# Minibinder design against a cyanobacterial RelE/ParE family toxin

The target is a type II toxin-antitoxin system RelE/ParE family toxin from Cyanobacteriota.

Target sequence: MNYELEIKAEALADLEGLTQVVRDRIATKINWLAENFEYITPQPLTGNLTFLYKLRVGDYRVLYSFSTEKKIITVHQIGHRRDIYRA

Starting binder sequence: MEEAGEALRRVSEALIEELRRRGLSKKPLAFLSIELRDIAALVREGLVETALRNLREDVEEIRSQFPPEEAEEMERLDAAVRREMKRLAGLQ

Structure prediction before any mutation:
Amino acid sequence: MNYELEIKAEALADLEGLTQVVRDRIATKINWLAENFEYITPQPLTGNLTFLYKLRVGDYRVLYSFSTEKKIITVHQIGHRRDIYRA
Amino acid sequence: MEEAGEALRRVSEALIEELRRRGLSKKPLAFLSIELRDIAALVREGLVETALRNLREDVEEIRSQFPPEEAEEMERLDAAVRREMKRLAGLQ
Repeated sequence: MNYELEIKAEALADLEGLTQVVRDRIATKINWLAENFEYITPQPLTGNLTFLYKLRVGDYRVLYSFSTEKKIITVHQIGHRRDIYRA
Repeated sequence: MEEAGEALRRVSEALIEELRRRGLSKKPLAFLSIELRDIAALVREGLVETALRNLREDVEEIRSQFPPEEAEEMERLDAAVRREMKRLAGLQ
């Protein structure tokens, strides 16, 4: 069973600030993540105590959480690797 | 770098198909397919250093996610892609 995607408003706004080429690359990999999540070991965000995980897309990072019970992946933030660590 | 990226994509697909024929399971094949497609796209856009960094990170993920037998084959494929990328970038 594939995971459902929920994309928070902040992440949607992040996507709108990117070029179409970068947006397409990120969208492709987010969909891949949802379709293949049972084969993936989620990578936790280094150095924090929240239950956020990262997906790498070139020089960009997608910060997400997930529920195995509900089969949902929630995308919270998208940004360049240099920028994503700024709260 | 558009030609180099497209050449790399074709080499990657051929190498993945070889692993499929040798019986690598669905999980490693799915990982390689998406990651190497992203690598080729980076090269097509001229982002060679980013592509090399992503290949190194792929090796770390492979070692953490897959049992040694599968990881060894996947790492050999990644190494072949890395060599081809350096060859193509050196010709640019």

All structures and all effects of sequence changes described here are computed predictions, not measurements.

1. The first variant changes binder lysine 27 to glutamate. The lysine, in helix 2, rests against target Tyr39. Predicted affinity decreases, and the starting design remains the running best. The variant cannot be placed reliably on the target; losing the lysine's positive charge near target Glu38 may be responsible.

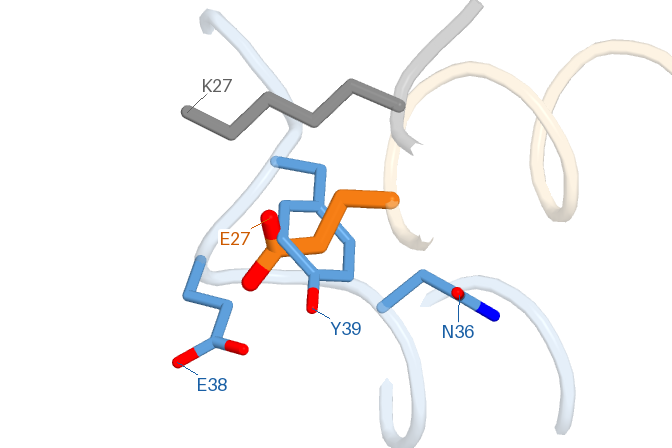
Lysine 27 to glutamate, overlaid on the earlier pose near target Asn36, Glu38 and Tyr39, with the old side chain gray, the new one orange and target residues blue. Each close-up shows one of several predicted models, with close polar atoms joined by dashes; the description keeps to bonds found in a majority of the models.

2. Binder asparagine 54, in helix 3, is changed to aspartate. The asparagine hydrogen-bonds to target Arg56 and lies against target Gly58. The edit is predicted to destabilize the complex and is dropped. No dependable binding mode emerges. Aspartate is similar in shape but cannot donate a side-chain hydrogen bond, which this site may require.

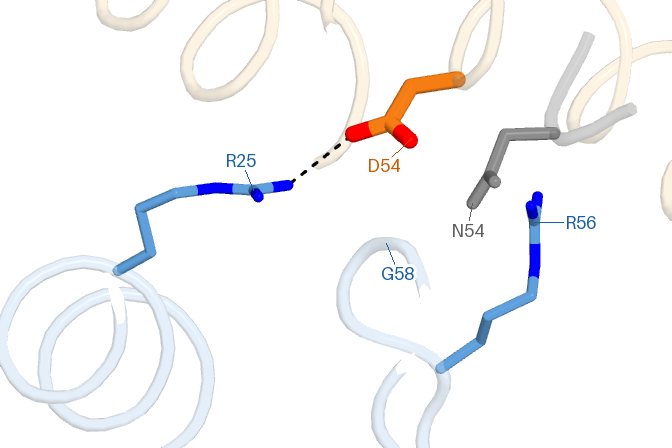
Asparagine 54 to aspartate, with target Arg25, Arg56 and Gly58.

3. This variant takes binder leucine 42 to glutamine, at a helix 2 position that contacts target Gly58. Computed binding goes down, so leucine stays. The variant's position on the target is uncertain. Glycine leaves the target backbone exposed, and a nonpolar side chain may cover it better than an amide.

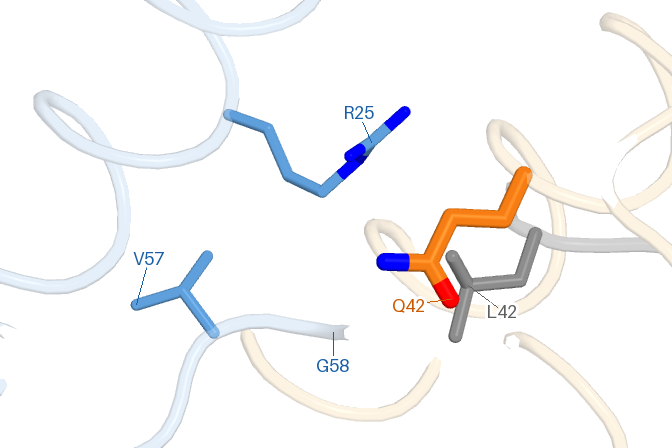
Leucine 42 to glutamine, overlaid on the earlier pose, with target Arg25, Val57 and Gly58.

4. Binder glutamate 35, which forms salt bridges from helix 2 to target Lys29 and Arg56, is changed to aspartate. The modelled interface deteriorates, and the edit is discarded. No clear docking is found. Since the charge is preserved, the shorter reach is the likely problem.

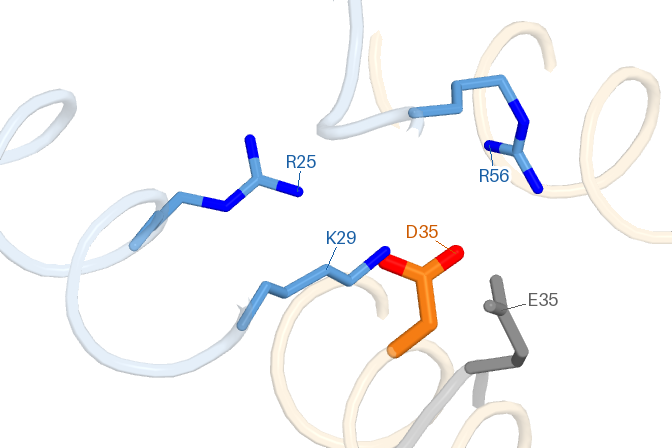
Glutamate 35 to aspartate, with target Arg25, Lys29 and Arg56.

5. The edit is binder lysine 27 to methionine, again replacing the residue that leans on target Tyr39. It is expected to reduce affinity and is not kept. The binding mode is unresolved. Methionine retains a long, flexible chain, so together with the glutamate result this suggests that lysine's charged amino group matters.

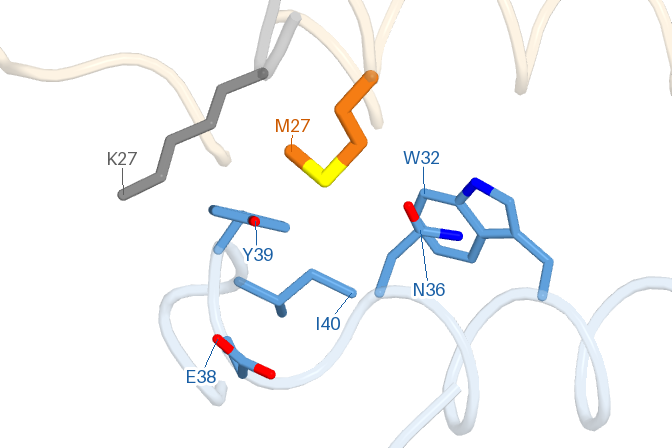
Lysine 27 to methionine, with target Trp32, Asn36, Glu38, Tyr39 and Ile40.

6. Binder asparagine 54, the neighbor of target Arg56 and Gly58, is now changed to glutamate. Predicted affinity falls, and the running best is unchanged. This complex is also poorly defined. Both acidic replacements remove the amide and add negative charge near target Asp59, and either effect could outweigh attraction to Arg56.

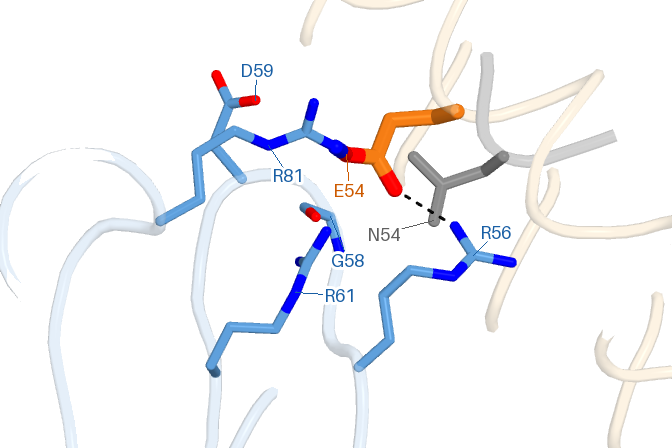
Asparagine 54 to glutamate, with target Arg56, Gly58, Asp59, Arg61 and Arg81.

7. This variant changes binder glutamate 35 to tyrosine, replacing the salt-bridge partner of target Lys29 and Arg56. The modelled interface improves, and the variant becomes the running best. Tyr35 lies against the same target residues. An aromatic ring can cover their long side chains and interact with their positive charges, which probably more than replaces the salt bridges.

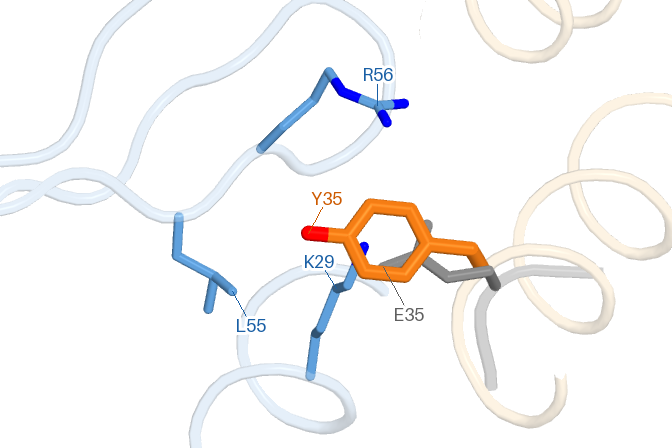
Glutamate 35 to tyrosine, with target Lys29, Leu55 and Arg56.

8. Binder aspartate 38, in helix 2, is changed to serine. In the running best, the aspartate touches target Lys29 and forms a salt bridge with it. Computed binding goes down sharply, so aspartate is retained. The variant has no trustworthy placement. Small, neutral serine presumably leaves the lysine's charge without a partner.

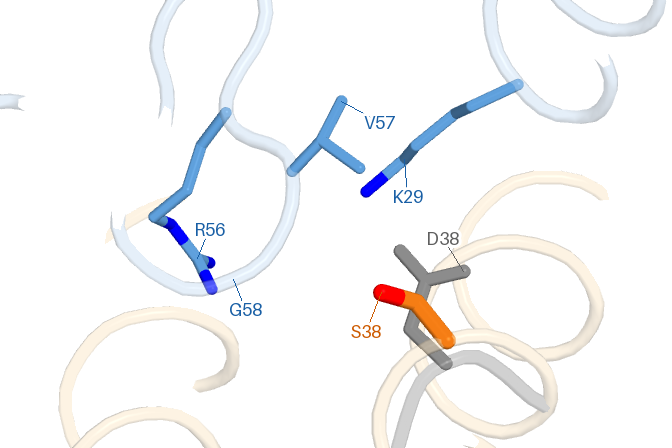
Aspartate 38 to serine, overlaid on the earlier pose, with target Lys29, Arg56, Val57 and Gly58.

9. The edit is binder tyrosine 35 to serine, removing the ring that sits against target Lys29 and Arg56. It is predicted to destabilize the complex greatly, and tyrosine stays. No convincing arrangement is found. Like aspartate, serine is probably too short to span these target side chains.

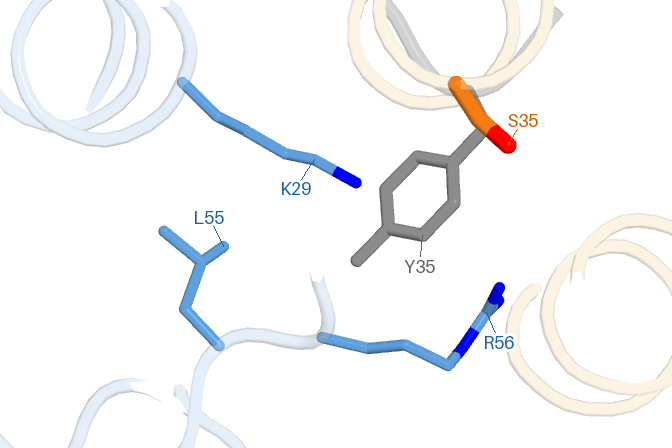
Tyrosine 35 to serine, overlaid on the earlier pose, with target Lys29, Leu55 and Arg56.

10. Binder isoleucine 34, in helix 2, is changed to glycine. The isoleucine presses against target Lys29 and Trp32. Predicted affinity increases substantially, making this the running best. Gly34 only grazes those residues, but binder Ala30 gains a backbone hydrogen bond with target Trp32 and a contact with Asn36, while binder Leu42 reaches target Arg25. Glycine usually weakens a helix, but here removing a bulky side chain seems to let the helix settle closer.

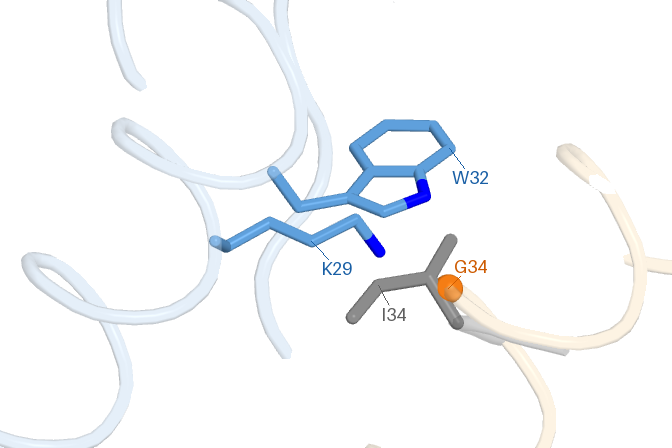
Isoleucine 34 to glycine, with target Lys29 and Trp32.

11. This variant takes binder threonine 50 to valine. From helix 3, the threonine contacts target Gly58 and Asp59 and hydrogen-bonds to the latter. Computed binding is essentially unchanged, and threonine is kept. Valine preserves the contacts without the hydrogen bond, suggesting that shape matters more here than the hydroxyl.

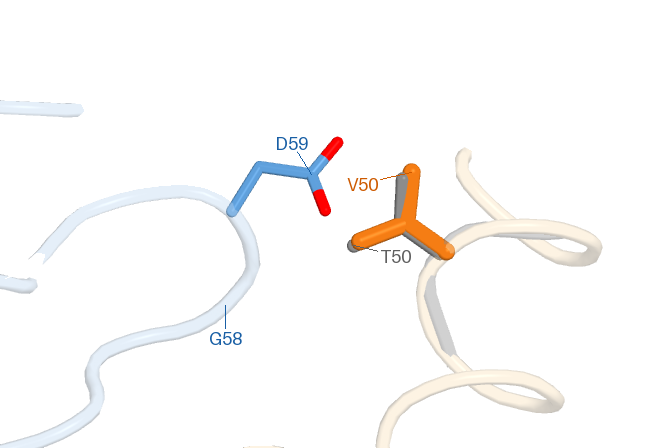
Threonine 50 to valine, with target Gly58 and Asp59.

12. Two binder edits come together: alanine 30 to valine and glutamate 72 to alanine. Ala30, in helix 2, touches target Asn36 and has a backbone hydrogen bond with Trp32; Glu72, in helix 4, has no lasting target contact. The pair is expected to enhance affinity, and both edits enter the running best. Val30 nestles among target Trp32, Asn36, Tyr39 and Ile40, while Ala72 stays clear of the target. Filling this largely nonpolar patch is a plausible explanation, but neither edit is tested alone.

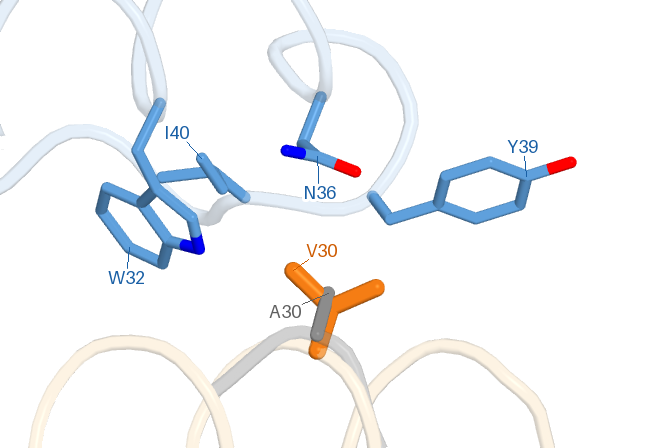
Alanine 30 to valine, with target Trp32, Asn36, Tyr39 and Ile40.

13. Binder glutamate 61, which forms a salt bridge from helix 3 to target Arg56, is changed to glutamine. The modelled interface deteriorates, and glutamate remains. Gln61 hardly reaches Arg56. Binder Asn54 gains contact with that arginine, but binder Tyr35 loses target Lys29 and Trp32, and binder Leu42 loses target Arg25. The salt bridge may help hold both helices in position.

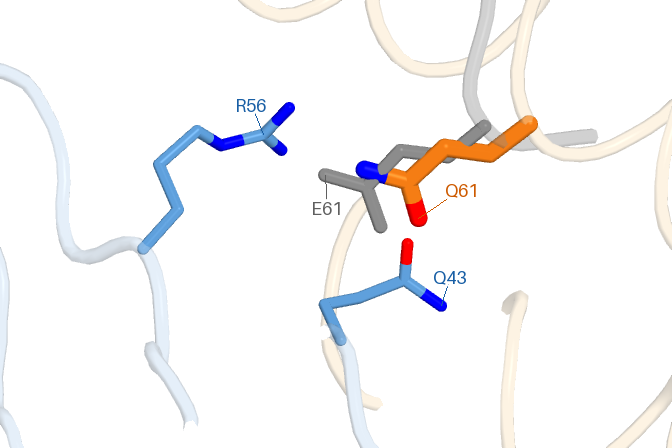
Glutamate 61 to glutamine, with target Gln43 and Arg56.

14. This variant combines binder leucine 47 to glutamate with glutamate 61 to glutamine. Leu47, in a loop, just brushes target Arg25, and Glu61 pairs with target Arg56. Predicted affinity decreases, so neither edit is adopted. Glu47 finds no steady partner, and Gln61 hydrogen-bonds to target Gln43. Binder Asn54 touches Arg56 but loses its hydrogen bond to it, and binder Tyr35 and Leu42 again lose target Lys29 and Arg25, respectively. The glutamine is unfavorable alone, so the loop edit's own effect is unclear.

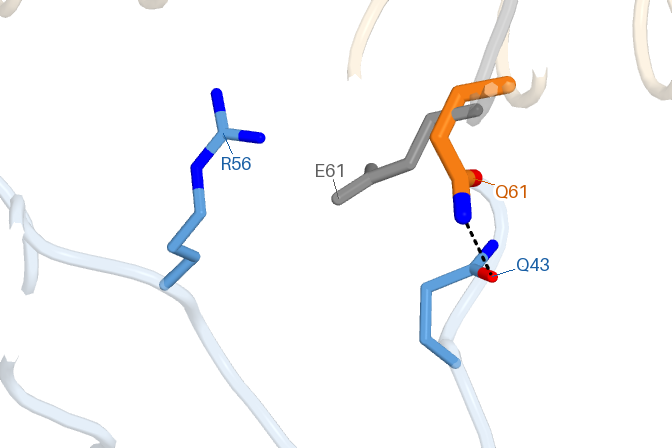
Glutamate 61 to glutamine in the double variant, with target Gln43 and Arg56.

15. The binder edits are glutamate 45 to proline and arginine 53 to serine. Glu45, in helix 2, touches target Val21 and forms a salt bridge with Arg25. Arg53, in helix 3, pairs with target Asp59 and lies near the like-charged Arg81. Computed binding goes down steeply, and both edits are dropped. Neither new residue maintains target contact. Binder Ser33, Arg37 and Asp38 gain interactions with target Trp32, Thr28 and Arg25, respectively, while binder Gly34 and Tyr35 lose their hold on target Lys29, and Tyr35 also leaves Trp32. Lost salt bridges and helix distortion by proline could both contribute.

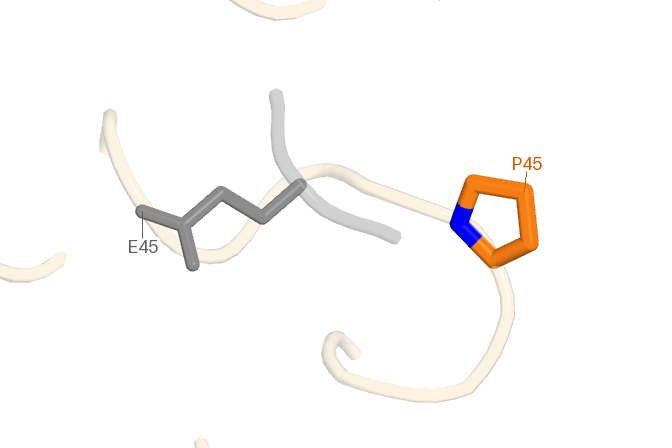
Glutamate 45 to proline, with the old binder overlaid on the new pose and no target residue close enough to draw.

16. Binder arginine 53, the partner of target Asp59 and neighbor of Arg81, is changed to lysine. Predicted affinity stays about level, and the running best stands. Lys53 remains near Arg81 but makes no salt bridge, so that bridge appears to contribute little.

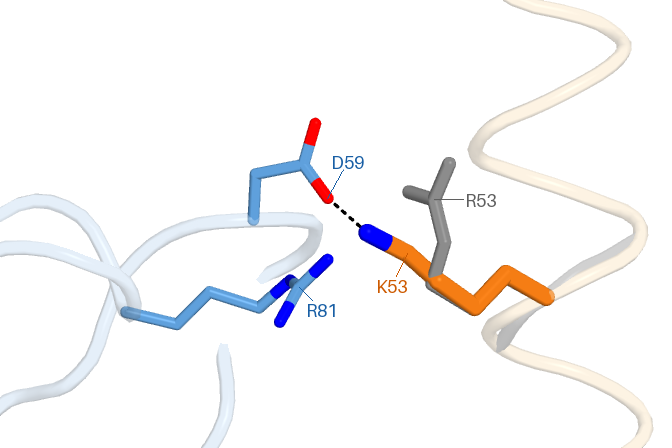
Arginine 53 to lysine, with target Asp59 and Arg81.

The best design overall is variant 12, which carries alanine 30 to valine, isoleucine 34 to glycine, glutamate 35 to tyrosine and glutamate 72 to alanine. Its interface is confidently modelled, and its predicted affinity is far above that of the starting design.

Final binder sequence: MEEAGEALRRVSEALIEELRRRGLSKKPLVFLSGYLRDIAALVREGLVETALRNLREDVEEIRSQFPPEEAAEMERLDAAVRREMKRLAGLQ

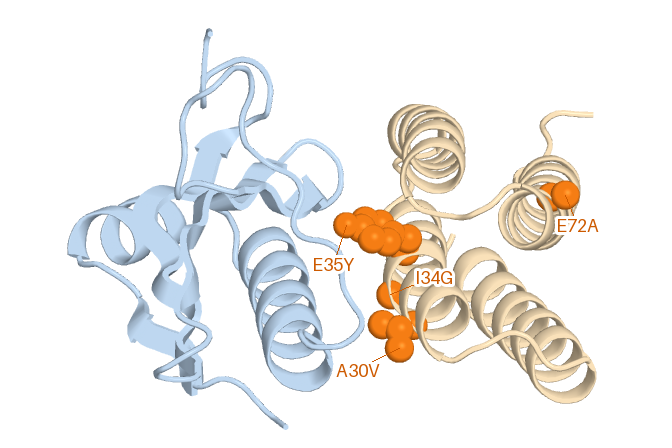
The final complex, with the target pale blue, the binder pale orange and side chains that differ from the start as orange spheres.

The predictions favor a binder whose helices 2 and 3 fit closely against the target's basic face and neighboring aromatic patch. On helix 2, they favor Lys27 beside target Tyr39, glycine in place of bulky isoleucine at 34, aromatic Tyr35 across target Lys29, Trp32 and Arg56, acidic Asp38 against target Lys29, and nonpolar Leu42 over target Arg25 and Gly58. Binder Val30 at the aromatic patch and Glu45 beside target Arg25 also look suitable, though both are judged only through paired edits. On helix 3, the preference is for the neutral amide of Asn54 and the negative charge of Glu61, both facing target Arg56. Binder position 50 tolerates valine, and 53 tolerates lysine.

The predictions disfavor glutamate or methionine at binder position 27, short side chains at 35, serine at 38, glutamine at 42 or 61, acids at 54, and proline at 45 combined with serine at 53. Although this target face is rich in arginine and lysine, they reward negative charge only at particular positions, and the modelled gains come with closer fit.